# Gripping the loops and pocket of a bacterial cupin

How does a small helical protein hold a surface where exposed backbone and acidic side chains lie beside hydrophobic patches and a histidine-lined pocket? It must cover the nonpolar groups while finding partners for polar groups that lose their water. That is the problem posed by our target, a bacterial cupin type-2 domain-containing protein.

Target sequence: MYFYTLSELEARQLFPGITARIASGQRVMVSVVDMQEGVSMEAHTHPHEQAGYVVSGEFEFEVGGVRRWLRPGDVYVIPSGVPHRVVQVRGQARAIDIFSPPREDYLPRRS

Starting minibinder, 90 residues: SMSRIIARNIVNRMEDQEGPLSRELAQAIYRAARRAAERARREGKSATSVTYKTIIREALRRAERSGSLSEEDLEALRRQKERYRNAPYP

A model of the two together, with the target as the first chain:
Amino acid sequence: MYFYTLSELEARQLFPGITARIASGQRVMVSVVDMQEGVSMEAHTHPHEQAGYVVSGEFEFEVGGVRRWLRPGDVYVIPSGVPHRVVQVRGQARAIDIFSPPREDYLPRRS
Amino acid sequence: SMSRIIARNIVNRMEDQEGPLSRELAQAIYRAARRAAERARREGKSATSVTYKTIIREALRRAERSGSLSEEDLEALRRQKERYRNAPYP
């Protein structure tokens, strides 16, 4: 399948206050992430490279120990293994995250 | 307050995963969030140091010490600790 309508994708709660809708190819995954006020997490790592684009709202993001408030139109790239976290969210925010390779833990179970 | 909002997000996720929480368990999570925020202030730490991890750990520590939660509720907190450890962080 090549084309996806966001409203038809299952919303999955990845973390308290964070939901995602996922469409994946074999080598690249798209995750549309909705974040609520009250998101607060420790920094984490993964081997997948991650890029993102802020669709709406604002959130403070920490990547490699560097904090920045991100706004609509901003982009970010998180190389493999670089620690990152959402520090806080102002109201509500939406971002598009791209992972390569796809996050296997985001894929539905085979059955 | 921010700590209360974080606690609400935790409770909502737990209810999505396991169905409605007991009043006692929900109150324990809210109380733990308040205590974690108070500790951070006393220690001069940023409010952003209060996280899902700190709140779940605080709730478990308090419940295990006091014996105040049913075994079912305590096990629900332990499952959240495991889920936090293995969460699919974005």

Nothing here is measured experimentally: structures and binding effects alike are computational predictions. Each round makes substitutions in the parent, the best binder so far, and is compared with it.

## The first helix and the tail

Round 1 combines M2->R and P88->W. In helix 1, M2 touches target E37; in the binder's tail, P88 rests against target L14 and Y106. The pair is predicted to be neutral, and the parent stays. Arginine hydrogen-bonds to target S40, while tryptophan adds contacts with target R12 and D105 but loses a backbone bond to Y106. Gains and losses may cancel.

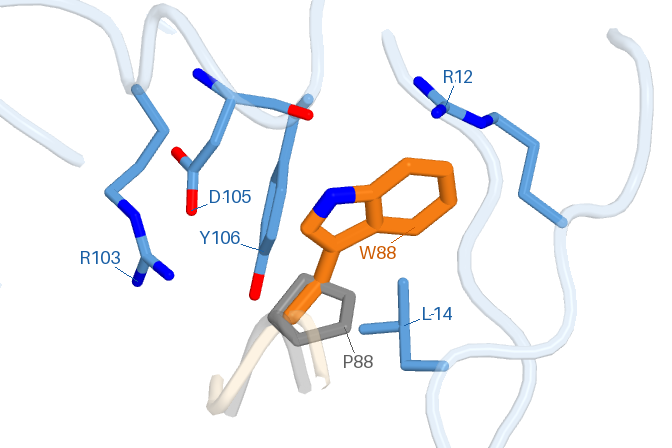
P88->W near target R12, L14, D105 and Y106, with the old side chain gray, the new one orange and target residues blue. These views use one predicted model apiece and draw its polar contacts as dashes; the text counts only contacts that most of the models share.

Round 2 makes I6->L, I10->V and Y84->I. Binder I6 lies against target G38 and S40, I10 meets target P16, and Y84 has no steady partner. The variant comes out behind in the prediction. It has no reliable bound arrangement, so contacts cannot explain why.

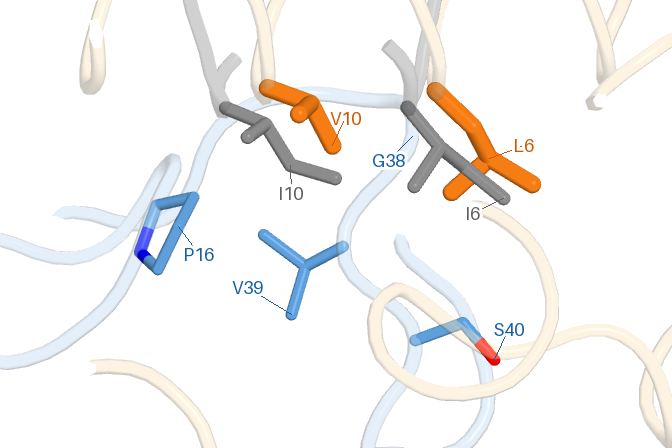
I6->L and I10->V beside target P16, G38, V39 and S40.

Round 3 brings T48->Q, T54->H and P90->M. Loop residue T48 contacts target R67 and V87, and T54 grazes target E42. Binder P90 meets target M41, its backbone bonding to the pocket histidines, H44 and H84. The set is predicted to be strongly deleterious. Placement becomes uncertain; methionine may fit the pocket poorly.

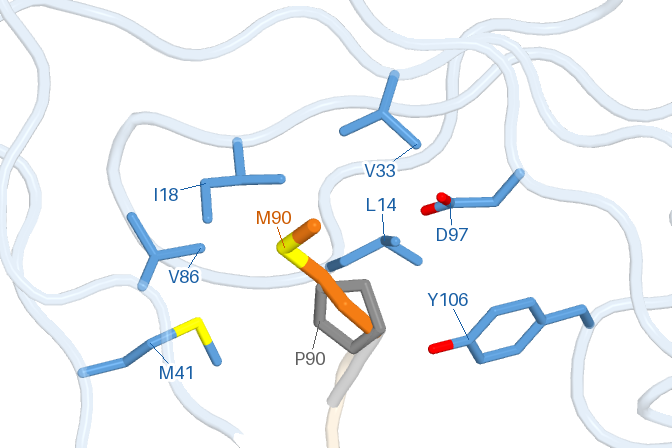
P90->M among target L14, I18, M41 and Y106.

In round 4, I10->A, T54->N and P88->L alter contacts with target P16, E42 and the L14/Y106 pair, respectively. The prediction puts this variant far behind. No dependable pose emerges, though alanine plausibly covers target P16 less well.

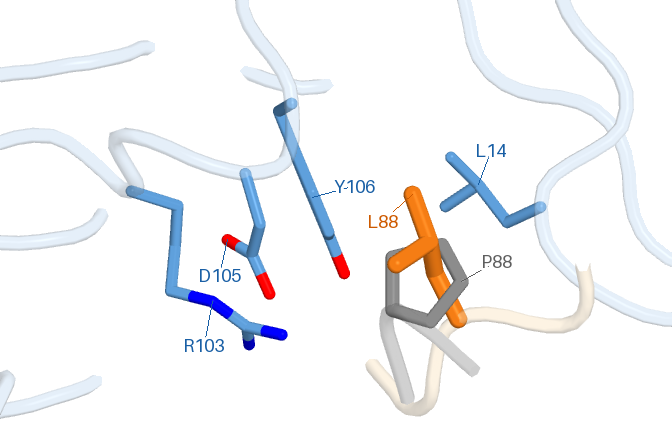
P88->L beside target L14, R103, D105 and Y106.

Round 5 tries T48->W, P88->W and P90->S, replacing residues that lean on target V87, Y106 and M41, respectively. The predicted effect is strongly deleterious, with the pose unresolved. Since P88->W is tolerated in round 1, suspicion falls on its companions.

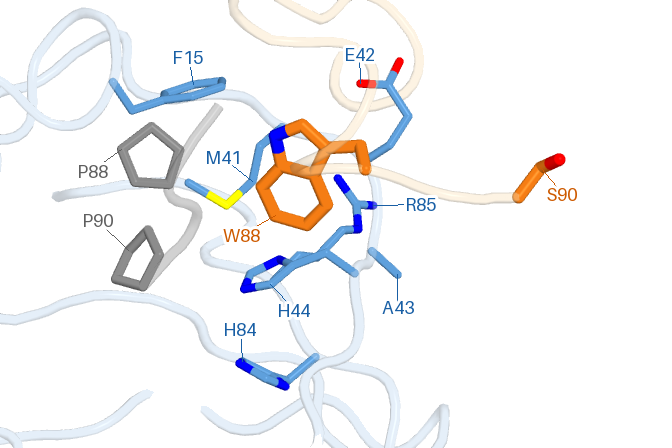
P90->S and P88->W, laid onto the parent's pose, near target F15, M41, H44 and H84.

## Around target E37, G38 and S40

Round 6 pairs I5->N with I6->Q, where two helix 1 isoleucines cover target E37, G38 and S40. This is predicted to be strongly beneficial and becomes the parent. Asparagine still touches target E37, and glutamine target G38. Binder R8 now bonds to the backbone of target E37, and the backbone of binder T48 to target S40. Amides may suit this polar loop better, although neither substitution is tested alone.

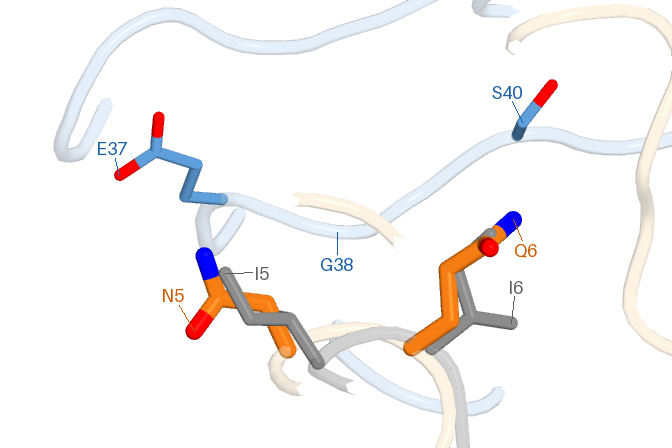
I6->Q and I5->N against target E37, G38 and S40.

Round 7 introduces N9->L, T48->S and Y89->R. Binder N9 bonds to the backbone of target E37, T48 rests on target V87 and Q88, and Y89 lies across target F15, M41 and H44. The result falls behind in the prediction. Leucine touches more residues but cannot make that side-chain bond, serine gives up threonine's packing, and arginine loses tyrosine's bond to target E42. Any of these could matter.

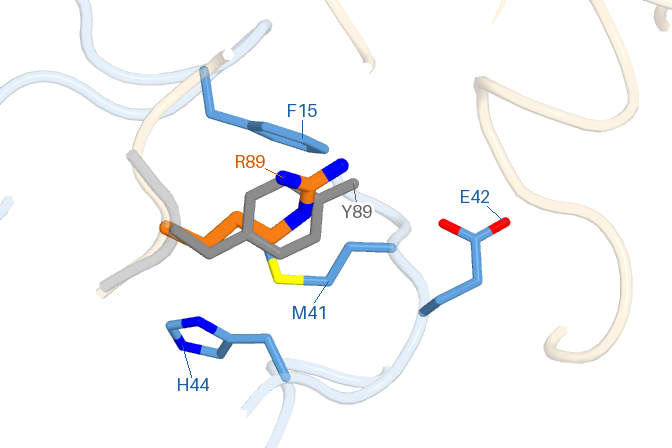
Y89->R beside target F15, M41, E42 and H44.

## The target's Q13 to P16 stretch and the pocket

Round 8 combines I10->V, D16->N and A87->I. The isoleucine sits on target P16, the aspartate brushes target Q13, and the alanine skims target L14 and F15. Together they are predicted to be strongly deleterious. Without a trustworthy pose, the cause stays open.

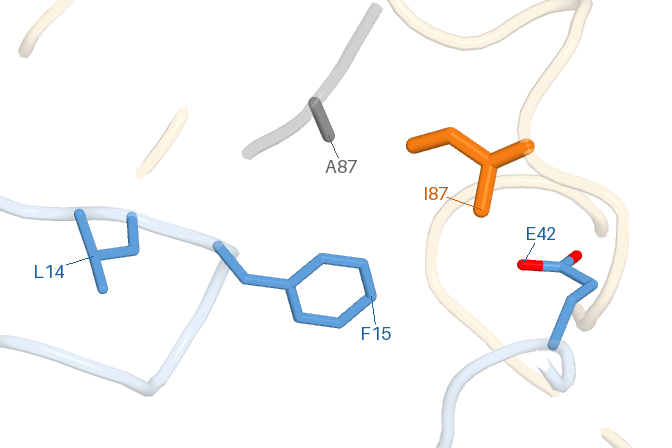
A87->I, laid onto the parent's pose, near target L14, F15 and E42.

Round 9 makes N5->R, D16->Y and P88->L, at positions beside target E37, Q13 and L14/Y106, respectively. It comes out far behind in the prediction. Leucine forms a backbone bond with target L14, but the binder shifts, and helix 1 loses contacts at target P16, E37 and G38. That displacement probably outweighs the gain.

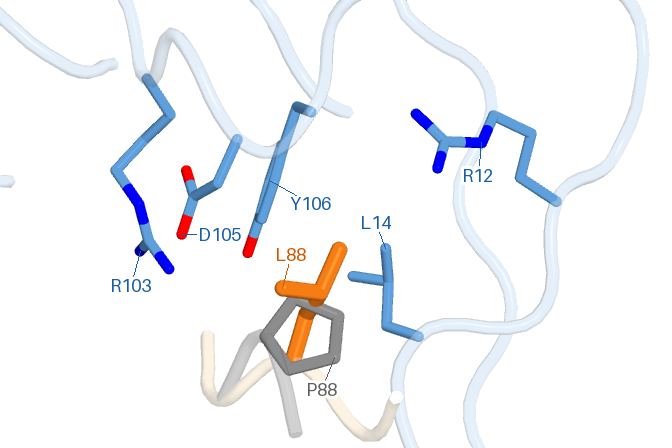
P88->L near target R12, L14, D105 and Y106.

Round 10 tests N5->T, Y89->F and P90->T. The asparagine touches target E37, the tyrosine bonds to target E42, and the proline nestles against target I18 and M41. The combination is predicted to be strongly deleterious. Its pose is uncertain, but losing both the tyrosine hydroxyl and the proline ring could loosen the tail.

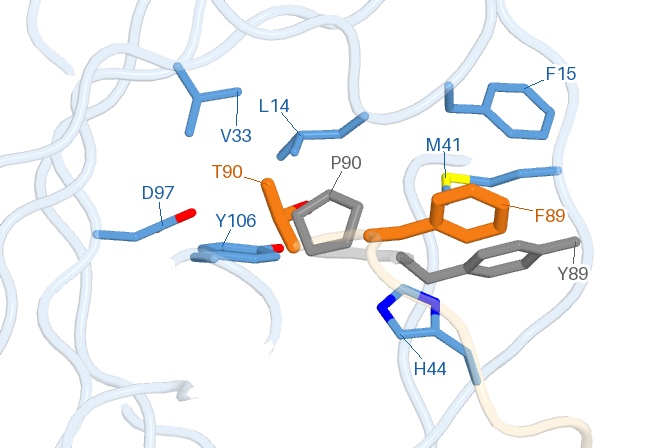
P90->T and Y89->F among target F15, M41, H44 and Y106.

In round 11, N5->L, K53->R and P90->V change residues touching target E37, E42 and I18/M41, respectively. The prediction places the variant behind. Arginine gains a salt bridge to target E42 and valine keeps proline's contacts, but the two hydrogen bonds gained in round 6 disappear, perhaps at greater cost.

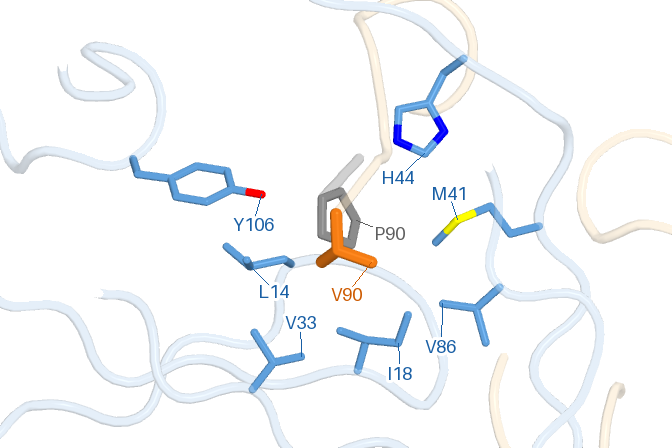
P90->V among target I18, M41, H44 and Y106.

Round 12 takes N5->L with R13->F and Y89->K. Binder N5 meets target E37, R13 lies along target Q13, F15 and P16, and Y89 spans target F15, M41, E42 and H44. The set is predicted to be beneficial, and all three carry forward. Leucine keeps target E37, phenylalanine adds target L14, and lysine retains target F15 and H44. An aromatic ring on the hydrophobic stretch is a plausible, unisolated cause.

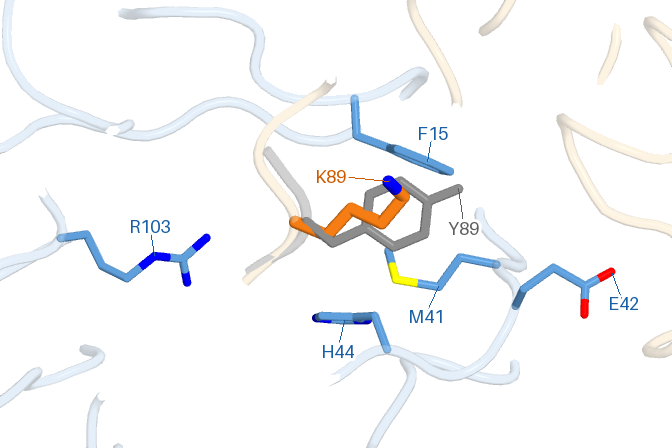
Y89->K near target F15, M41, E42, H44 and R103.

Round 13 makes E18->D, K53->R and P90->V. The glutamate has no regular partner, the lysine touches target E42, and the proline meets target I18 and the histidines. This comes out behind in the prediction. The contacts are unchanged and do not explain it; proline's rigidity might matter.

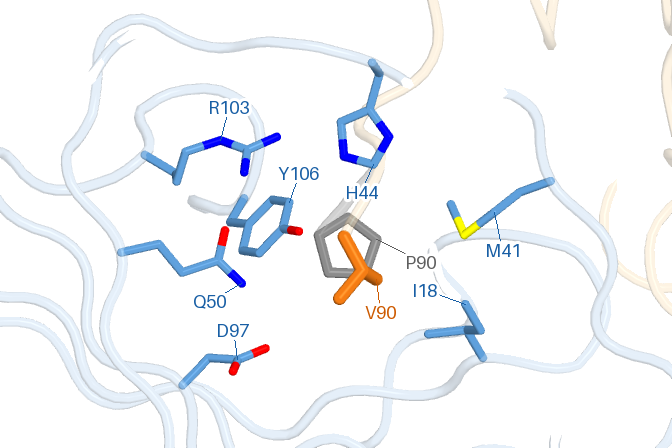
P90->V near target I18, M41, H44 and R103.

Round 14 tries N12->Y, F13->V and P90->N. Binder N12 grazes target Q13, F13 covers target Q13 through P16, and P90 occupies the pocket. The predicted effect is strongly deleterious. Tyrosine finds no steady partner, valine loses target L14 and F15, and asparagine trades target I18 and H84 for a bond to Y106. Reduced hydrophobic coverage is a likely reason.

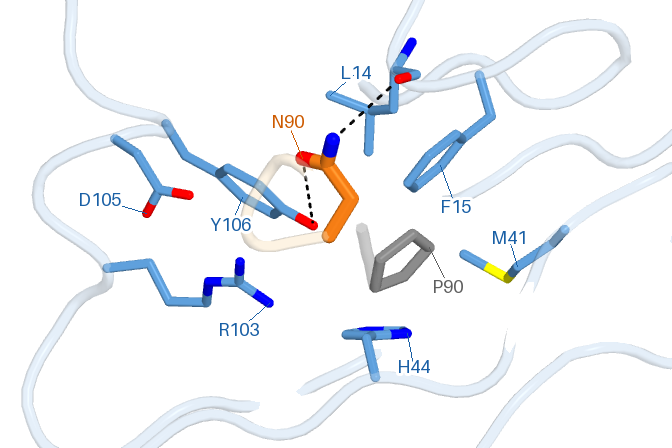
P90->N among target M41, H44, R103 and Y106.

## The pocket rim and the binder's middle loop

Round 15 brings R83->W, A87->K and K89->Y. In helix 4, R83 has no lasting target contact; A87 brushes target L14, and K89 touches target F15 and H44. The variant comes out ahead in the prediction and becomes the parent. Tryptophan covers target L14 and F15, while the new lysine only skims the rim. Tyrosine adds target M41 and bonds to target E42 and, through its backbone, Y106. Both aromatics may contribute.

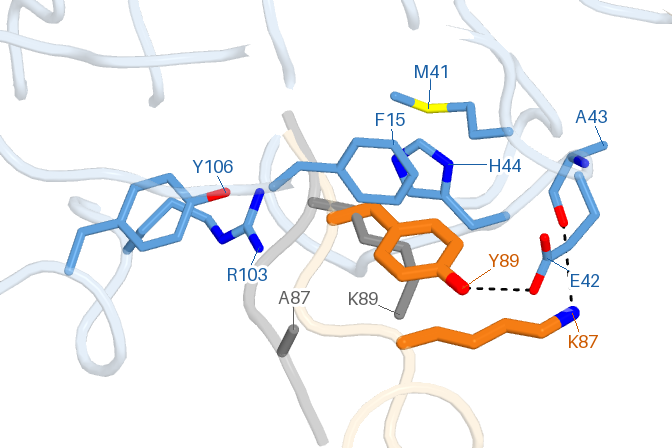
K89->Y and A87->K beside target F15, M41, E42, A43 and H44.

Round 16 combines I10->V, D16->N and Y89->Q, replacing residues on target P16, near target Q13 and across the rim, respectively. It is predicted to be deleterious. Asparagine settles against target Q13, but valine and glutamine make only glancing contact, suggesting that they leave nonpolar surface uncovered.

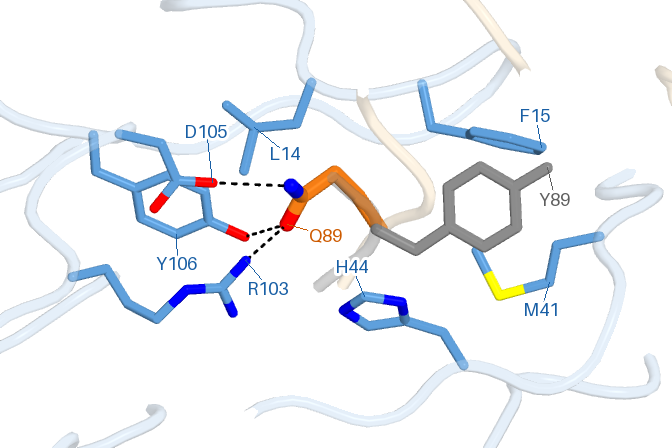
Y89->Q near target F15, M41, H44 and Y106.

Round 17 pairs F13->T with T48->Q. The phenylalanine covers target Q13, F15 and P16; the threonine contacts target S40, V87 and Q88. The pair lands far behind in the prediction. New hydrogen bonds form to target Q13 and Q88, but apparently cannot make up for losses that include the ring's contact with target F15.

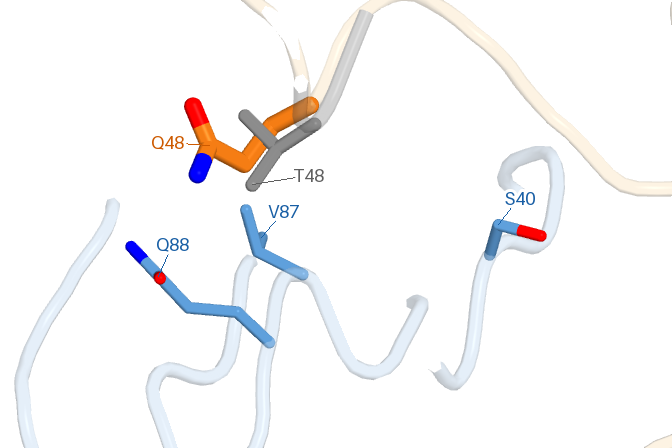
T48->Q beside target S40, V87 and Q88.

Round 18 makes V50->T, T51->L and Y89->K. Binder V50 grazes target S40, T51 lies along target S40 through E42, and Y89 spans the rim. These are predicted to be deleterious. Binder T50 gains a backbone bond to target S40, but leucine loses that residue and lysine packs only against target H44. Thinner coverage of the rim may be responsible.

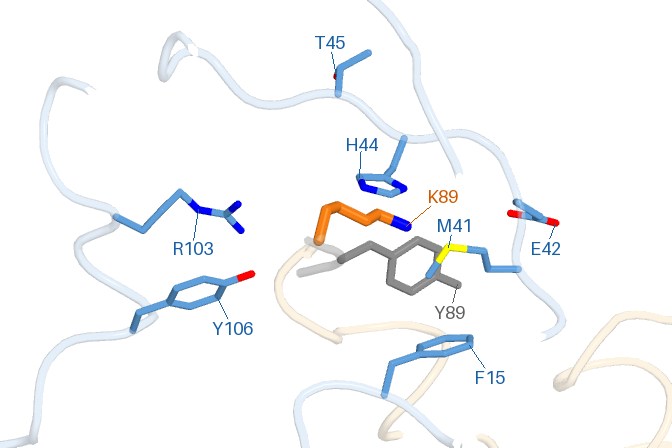
Y89->K beside target F15, M41, E42 and H44.

## The whole interface

The best design is the round 15 variant, far ahead of the start in the prediction and with a confidently modelled interface. Its net substitutions are I5->L, I6->Q, R13->F, R83->W and A87->K.

Final sequence: SMSRLQARNIVNFMEDQEGPLSRELAQAIYRAARRAAERARREGKSATSVTYKTIIREALRRAERSGSLSEEDLEALRRQKEWYRNKPYP

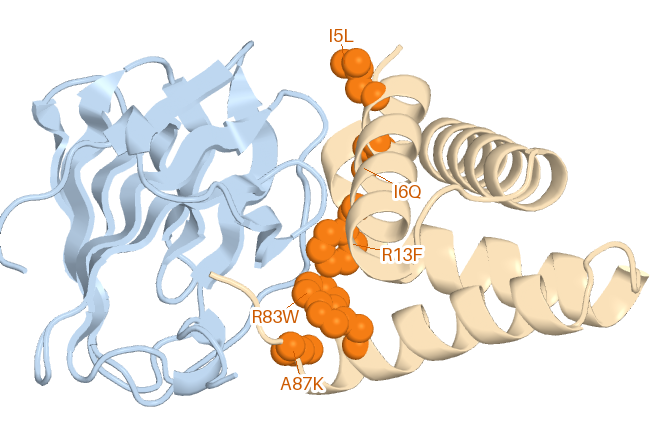
The whole final complex, with the target pale blue, the binder pale orange and side chains that differ from the start as orange spheres.

Because substitutions come in groups, preferences at single positions remain inferences. The predictions favor hydrophobic cover over target L14, F15 and P16, supplied by binder I10, F13, Y52 and W83. Along target E37 through E42, they favor the binder's polar Q6 and N9 and compact T48 and T51, while position 5 accepts asparagine or leucine. In the binder's tail, they favor tyrosine at 89, which both packs and hydrogen-bonds at the rim, and a terminal proline whose backbone meets target H44 and H84.

The predictions argue against shrinking binder I10 or F13 and against replacing T48 or P90, since every variant that does so falls behind. They favor keeping this close fit over trading it for an extra hydrogen bond or salt bridge.